User: Which surface of this Flavobacteriaceae DinB family protein does my 75-residue minibinder cover?

Target: MHISTLKTIEYNNFYHNYIRTLGEVSLLPELKDRKDSIVEIMNSITEFDYGYSYAEGKWTVKQLLLHIVDTERVFQYRAFTFAREEGAMLKGFEQDVYVGNSEASMRTKESLIKEFIAVRDSTLNLFEFLPENAFENSGQVEGVAMSVKAAGFIICGHQKHHENILKDRYLPFMNV

Starting binder: MEAIIEAIALLTRAGQHERAYALLVVAERLAGLTGPGPLRVSPAAEDRLRAMRRALDAILNDDDENDIASDRRRF

The predicted pose of the binder on its target:
Amino acid sequence: MHISTLKTIEYNNFYHNYIRTLGEVSLLPELKDRKDSIVEIMNSITEFDYGYSYAEGKWTVKQLLLHIVDTERVFQYRAFTFAREEGAMLKGFEQDVYVGNSEASMRTKESLIKEFIAVRDSTLNLFEFLPENAFENSGQVEGVAMSVKAAGFIICGHQKHHENILKDRYLPFMNV
Amino acid sequence: MEAIIEAIALLTRAGQHERAYALLVVAERLAGLTGPGPLRVSPAAEDRLRAMRRALDAILNDDDENDIASDRRRF
């Protein structure tokens, strides 16, 4: 499934800047490539630096990684639900509430990487075995359309966005 | 040069962004990035100084790049 088949009406315009970060990609290759790229980054960061935040009020590396994982779980569930039930109506979620309740500070580097891999592998398995026509199914999130295909590409774009924040704001001040 | 770079990182991690920035300006001059300078630096050190400048400029401008949907509610 190539990104050129994704139309802007298939998702809330709110997500467009995530989609734009991807360039010309196909969903399954991009999910695999993003898995490898972020695992490499996360392995390069020391356990000590997982507690680092670049400014007051910004997430630590632990919180940022858990936010990526939480968002993927939610969007995977949306894709799964819309693939099984055309026209399903789902609620959104509060990102800050999820991060605040995650107890990220209690997590180890190893446990966070392991959880990311497990969630991404589940996402890959879902999309790999979906019938081709199921990618065109859609439902609503907070009353706004979202297709199965859009949910998949948003997982990729959302991760790429936070990878760029890591590279641009966190990594220059770390010994990596 | 590596000691200066480490000091910039330590000041930044301690939340002393204005002091980190002031030290960065000195490091850039010593490395010859803003004119003639007395030190020769590796390409890696030069790249790190340039990355630090971009990051501190963004931090000091109070630029919110976490998310276009940086509204951390709903979704």

Reply: Its helices cover a largely hydrophobic patch formed by the target's Tyr52, Tyr54, Pro172 and Phe173, while its long tail runs past the target's Arg169 and Lys58 to Phe14. The structures and the scores that judge binding are all computed, with nothing measured in a lab. Each mutant is compared with its parent, the best design so far.

User: What happens with glutamine in place of Met52 and glutamate in place of Ile59?

Reply: Met52 rests against the target's Pro172 and Phe173, and Ile59 against its Tyr54. The pair is computed to be strongly unfavorable. No reliable pose emerges, plausibly because polar groups are costly to bury against these rings.

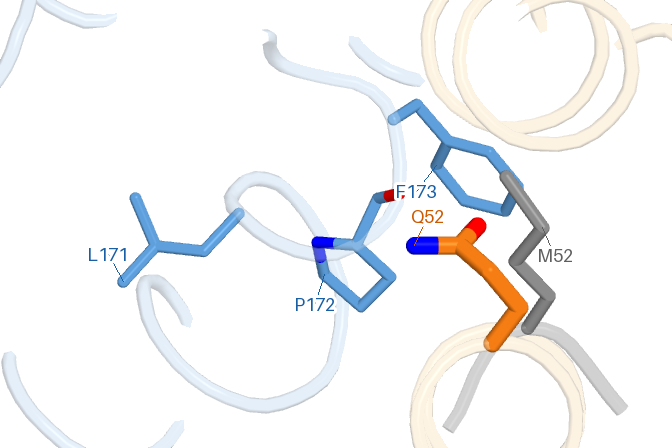
Glutamine (orange) in place of Met52 (gray), overlaid on the parent's pose beside the target's Pro172 and Phe173 (blue). Dashes in these pictures mark polar contacts in a single prediction; the text goes by what most predictions agree on, which may be fewer bonds.

User: And glutamate in place of Arg13, with aspartate in place of both Ala51 and Phe75?

Reply: Arg13 forms a salt bridge with the target's Asp49, Ala51 touches its Pro172, and the binder's Phe75 meets its Phe14 and Tyr15. This mutant is far inferior by the score. Its placement is uncertain, but the acids could repel Asp49 and spoil two nonpolar contacts.

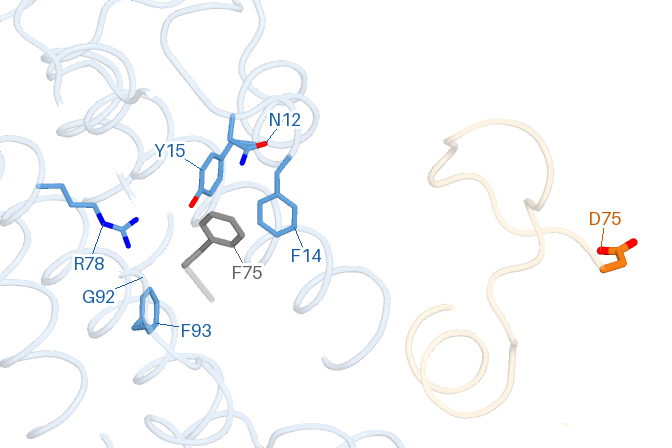
Aspartate in place of binder Phe75, overlaid near the target's Phe14, Tyr15 and Arg78.

User: What about lysine in place of Arg13, asparagine in place of Ala55 and valine in place of Phe75?

Reply: Ala55 lies against the target's Phe173, while the other two supply the salt bridge and aromatic contacts just described. Together the substitutions are computed to be very unfavorable, with no dependable pose. Lysine keeps the charge, so altered shape or added polarity may be responsible.

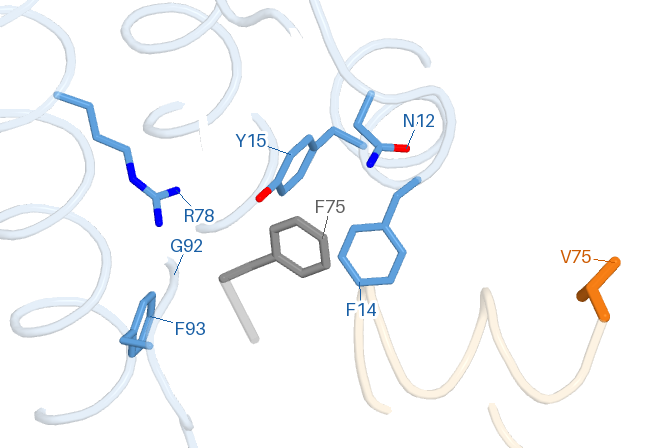
Valine in place of binder Phe75, overlaid near the target's Phe14, Tyr15 and Phe93.

User: Serine in place of Thr12 and phenylalanine in place of Arg13?

Reply: Thr12 touches the target's Phe173, and Arg13 lies along its Tyr52 while pairing with Asp49. The mutant is inferior by the score and cannot be placed confidently. Losing a packing methyl group, the positive charge or both may loosen the first helix's hold.

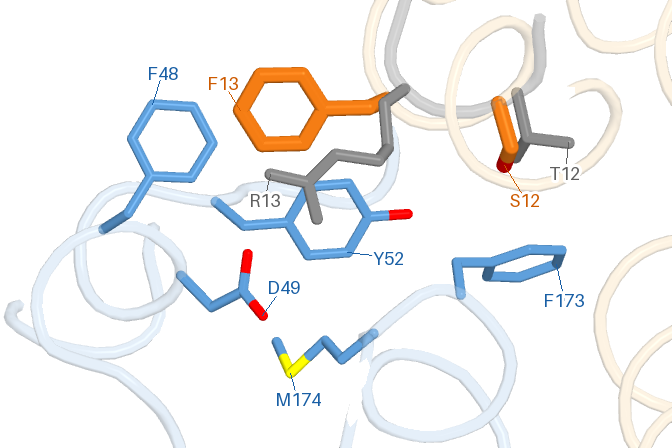
Serine and phenylalanine in place of Thr12 and Arg13, with the target's Asp49, Tyr52 and Phe173.

User: How about aspartate in place of both Glu65 and Asn66, plus isoleucine in place of Phe75?

Reply: Glu65 pairs with the target's Arg169, the backbones of Glu65 and Asn66 hydrogen-bond to its His161, and binder Phe75 meets its Phe14 and Tyr15. The score is essentially unchanged. Asp65 now bonds to the target's Tyr54 and Lys58, Asp66 grazes His161, and Ile75 finds no lasting partner. The new contacts may offset the lost ones.

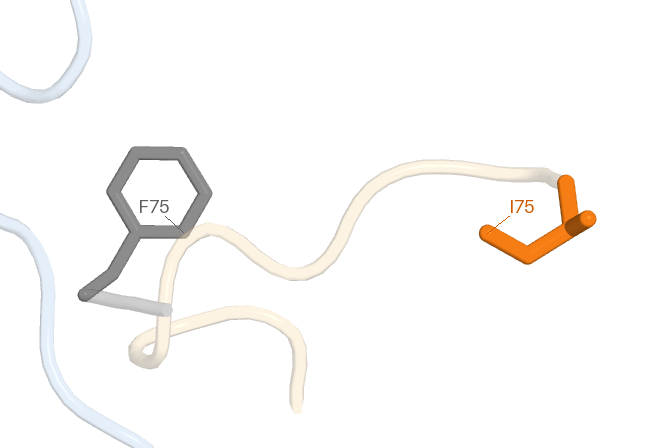
Isoleucine in place of binder Phe75, with the parent overlaid and no target residue close enough to draw.

User: Alanine in place of Glu65, aspartate in place of Asn66 and serine in place of Asp67?

Reply: Asp67 hydrogen-bonds to the target's Tyr18, and the other two to its His161. By the score, the combination is about neutral. Ala65 keeps its backbone bond and touches the target's Ile165, Asp66 meets its Trp59, and Ser67 has no stable contact. In this parent, the Glu65 salt bridge appears replaceable.

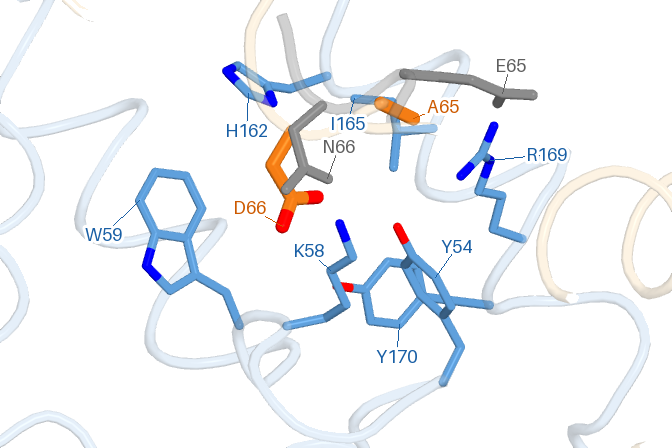
Alanine and aspartate in place of Glu65 and Asn66, with the target's Trp59, Ile165 and Arg169.

User: What does phenylalanine in place of Arg48 do, together with valine in place of Arg72?

Reply: Arg48 hydrogen-bonds to the target's backbone at Pro172 and Met174, and Arg72 pairs with its Asp96, though close to its positive Lys58. The change is computed to be unfavorable. The pose is unresolved, perhaps because neither new side chain can make those polar bonds.

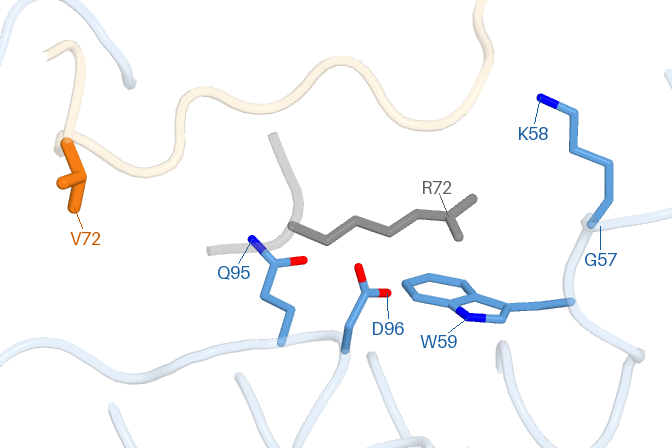
Valine in place of Arg72, overlaid near the target's Lys58 and Asp96.

User: Aspartate in place of Met52 and phenylalanine in place of Leu56?

Reply: Both original residues press against the target's Phe173. The score marks this mutant as far inferior, and no trustworthy pose results. A buried charge, crowding by the larger ring or both could disrupt the cluster.

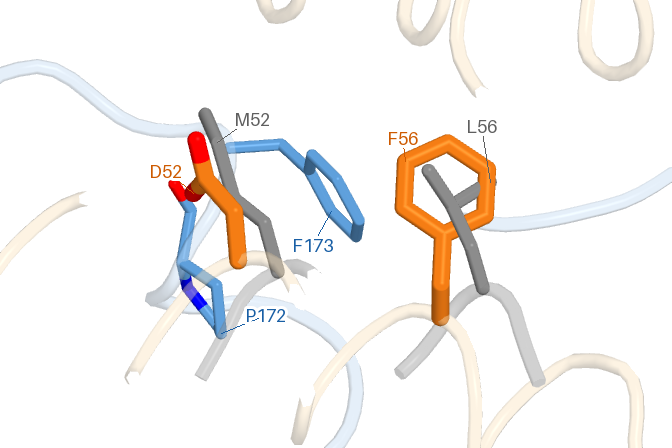
Aspartate and phenylalanine in place of Met52 and Leu56, overlaid beside the target's Pro172 and Phe173.

User: And valine in place of Arg13 with glutamate in place of Arg72?

Reply: These arginines pair with the target's Asp49 and Asp96, respectively. Replacing them is computed to be highly unfavorable. The binder has no clear placement, but both salt bridges become impossible, and glutamate might repel Asp96.

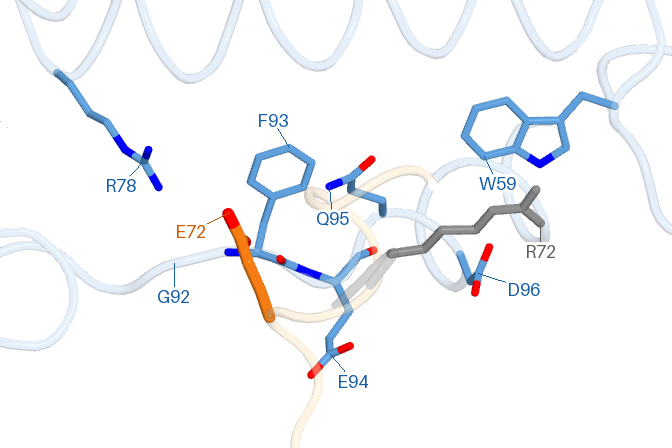
Glutamate in place of Arg72, overlaid near the target's Glu94, Gln95 and Asp96.

User: Valine in place of Ile59 and tyrosine in place of Asp71?

Reply: Ile59 leans on the target's Tyr54, whereas Asp71 only brushes its Gln95. The result is inferior by the score, with an uncertain pose. Valine may be too short to reach Tyr54, or the new tyrosine may be hard to accommodate.

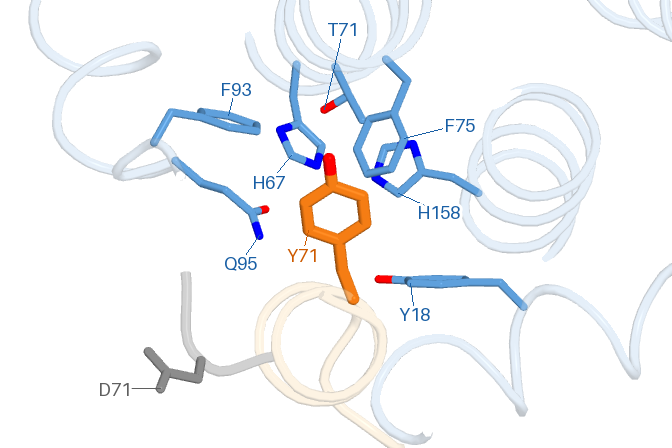
Tyrosine in place of Asp71, overlaid near the target's Tyr18, Gln95 and His158.

User: What of alanine in place of Ile59 and leucine in place of Asp63?

Reply: Ile59 supplies that Tyr54 contact, and Asp63 forms a salt bridge with the target's Arg169. This pair is computed to be markedly unfavorable and gives no reliable pose. Reduced packing and a missing charge pair are both plausible causes.

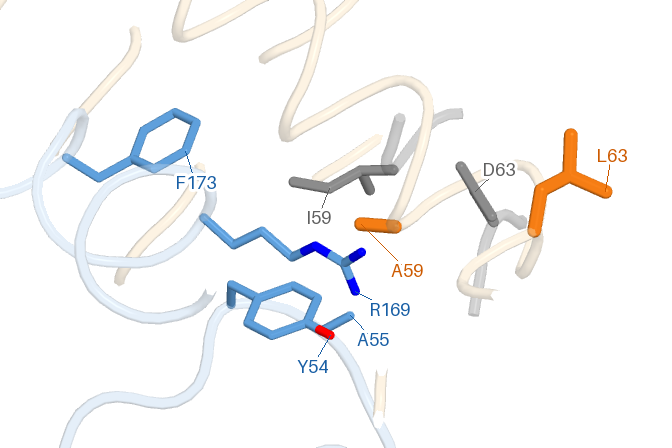
Alanine and leucine in place of Ile59 and Asp63, with the target's Tyr54 and Arg169.

User: Glycine in place of Ala55 and serine in place of Asp67?

Reply: Binder Ala55 touches the target's Phe173, and Asp67 bonds to its Tyr18. The mutant is superior by the score and becomes the parent. The pose shifts: Gly55 skims the target's Asp168 and Arg169, Ser67 hydrogen-bonds to its Lys58, and the binder's Glu6 and Ala9 reach its Val176. Some tail contacts go, including the salt bridge from Asp64 to Lys58. The new seating may explain the gain, though neither substitution is isolated.

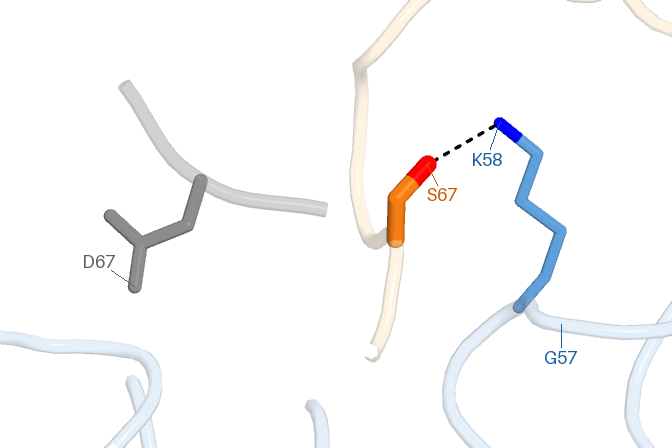
Serine in place of Asp67, with the parent overlaid, beside the target's Gly57 and Lys58.

User: How about arginine in place of Gly15, glycine in place of Ala58 and phenylalanine in place of Arg72?

Reply: Gly15 has no consistent contact, Ala58 meets the target's Arg169, and Arg72 now rests on its Glu94. The set is computed to be favorable, and all three carry forward. Arg15 hydrogen-bonds to the target's Ser53 and touches its Ala55, while Phe72 lies against its Gln95. Gly58 hardly reaches Arg169, but binder Ile59 now does. Arginine's long reach may add an anchor, although the credit cannot be divided.

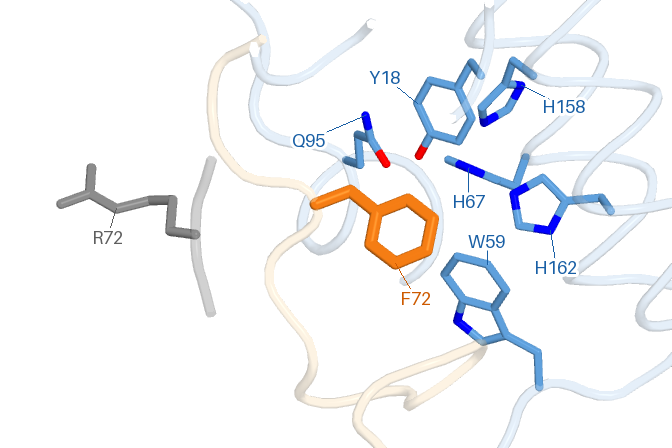
Phenylalanine in place of Arg72, with the parent overlaid, near the target's Trp59, Gln95 and His158.

User: Arginine in place of Ala51, alanine in place of Glu65 and aspartate in place of Asn66?

Reply: Ala51 sits against the target's Pro172. In this parent, Glu65 hydrogen-bonds to the target's Tyr54, Lys58 and His161, and Asn66 to its Trp59 and His162. The mutant is far inferior by the score and lacks a dependable pose. Both tail substitutions appear in an earlier neutral mutant, so arginine may crowd Pro172, or the reseated tail may be less tolerant.

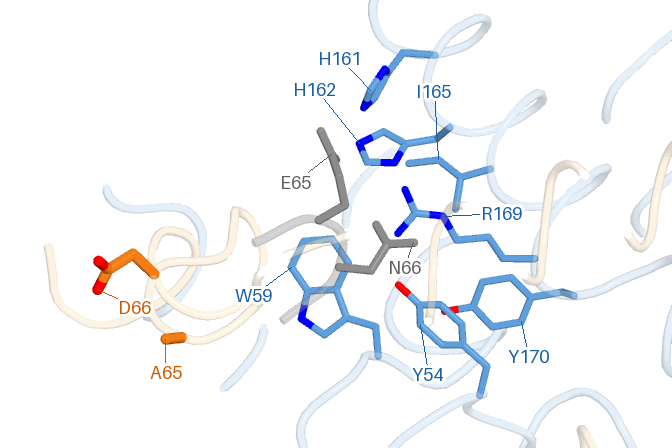
Alanine and aspartate in place of Glu65 and Asn66, overlaid near the target's Trp59, His161 and His162.

User: And leucine in place of Arg13 with valine in place of Ile68?

Reply: Arg13 still pairs with the target's Asp49, and Ile68 lies along its Gly57, Lys58 and Trp59, with a backbone bond to Gly57. These substitutions are computed to be strongly unfavorable. Leu13 retains contact with the target's Tyr52 and Phe173 but loses the salt bridge, Val68 makes no lasting contact, and binder Asp63 parts from Arg169. Nonpolar contact at position 13 may be insufficient, though the loosened tail could matter as much.

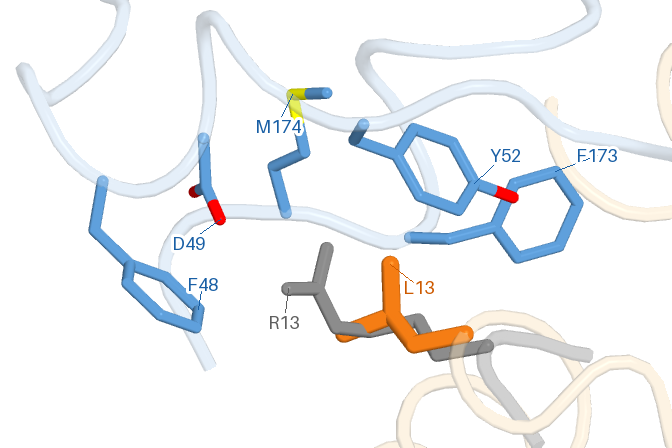
Leucine in place of Arg13, with the target's Asp49, Tyr52 and Phe173.

User: Threonine in place of Glu6 and alanine in place of Gly58?

Reply: Glu6 only grazes the target's Val176, as Gly58 does its Arg169. By the score this mutant is superior, making it the parent. Thr6 remains marginal, while the restored Ala58 settles against Arg169 and binder Ile59 gives up that contact. Alanine's methyl group and preference for helices may help, but a contribution from threonine cannot be excluded.

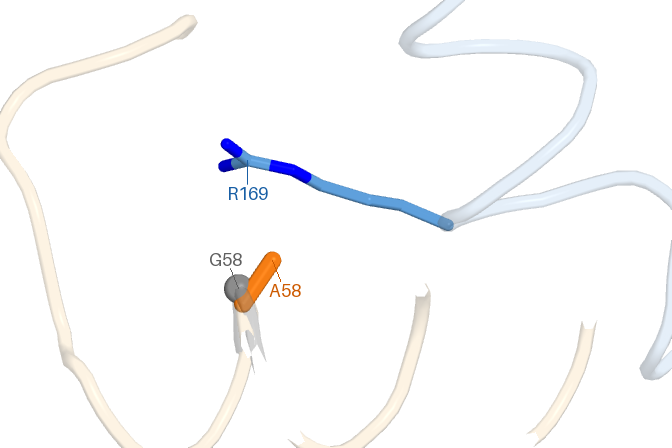
Alanine in place of Gly58, beside the target's Arg169.

User: What about asparagine in place of Thr12, phenylalanine in place of Leu56 and valine in place of Ile59?

Reply: Thr12 and Leu56 both touch the target's Phe173, and Ile59 its Tyr54. The trio is computed to be very unfavorable. No convincing pose remains, suggesting that the fit around these rings depends on side-chain shape.

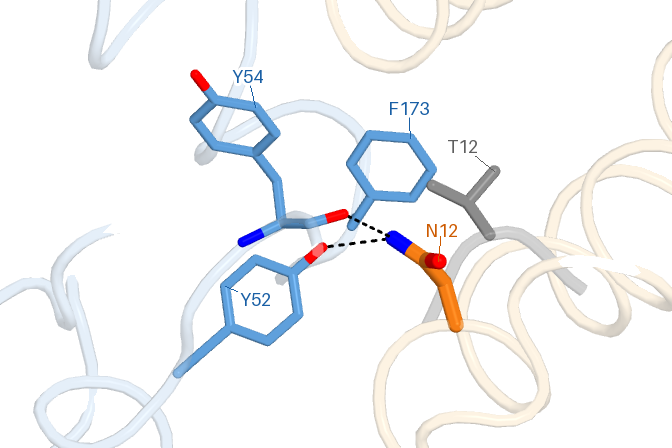
Asparagine in place of Thr12, with the target's Tyr52, Tyr54 and Phe173.

User: Which design comes out best overall?

Reply: It has threonine in place of Glu6, arginine in place of Gly15, glycine in place of Ala55, serine in place of Asp67 and phenylalanine in place of Arg72. It is far superior to the start by the score, and its interface is confidently predicted.

Its sequence: MEAIITAIALLTRARQHERAYALLVVAERLAGLTGPGPLRVSPAAEDRLRAMRRGLDAILNDDDENSIASDFRRF

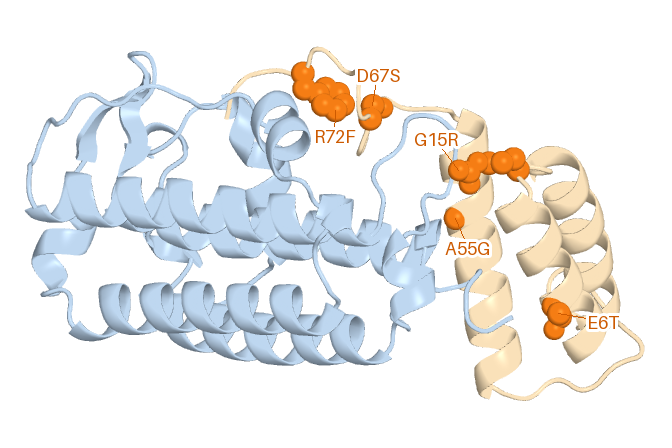
The final complex, with the target pale blue, the binder pale orange and side chains that differ from the start as orange spheres.

User: So what does this target want from a binder?

Reply: The predictions favor close nonpolar packing from the binder's Ala9, Thr12, Ala51, Met52 and Leu56 around the target's Pro172 and Phe173, with Ile59 on its Tyr54 and Ala58 on its Arg169. Around that core they favor binder arginines: Arg13 for the target's Asp49, Arg15 for its Ser53, Arg48 for its backbone and Arg54 for its Asp168.

In the tail, the favored arrangement pairs Asp63 with the target's Arg169 and lays Glu65, Asn66, Ser67 and Ile68 along the target's loop from Tyr54 to Trp59, largely through backbone hydrogen bonds. The binder's Phe75 nestles among the target's Phe14, Tyr18 and Phe93, although one neutral mutant does without it.

Because every mutant combines substitutions, these preferences remain inferences. Still, the predictions argue against replacing Arg13, shortening Ile59, enlarging Leu56 or putting charge into the hydrophobic core of the interface.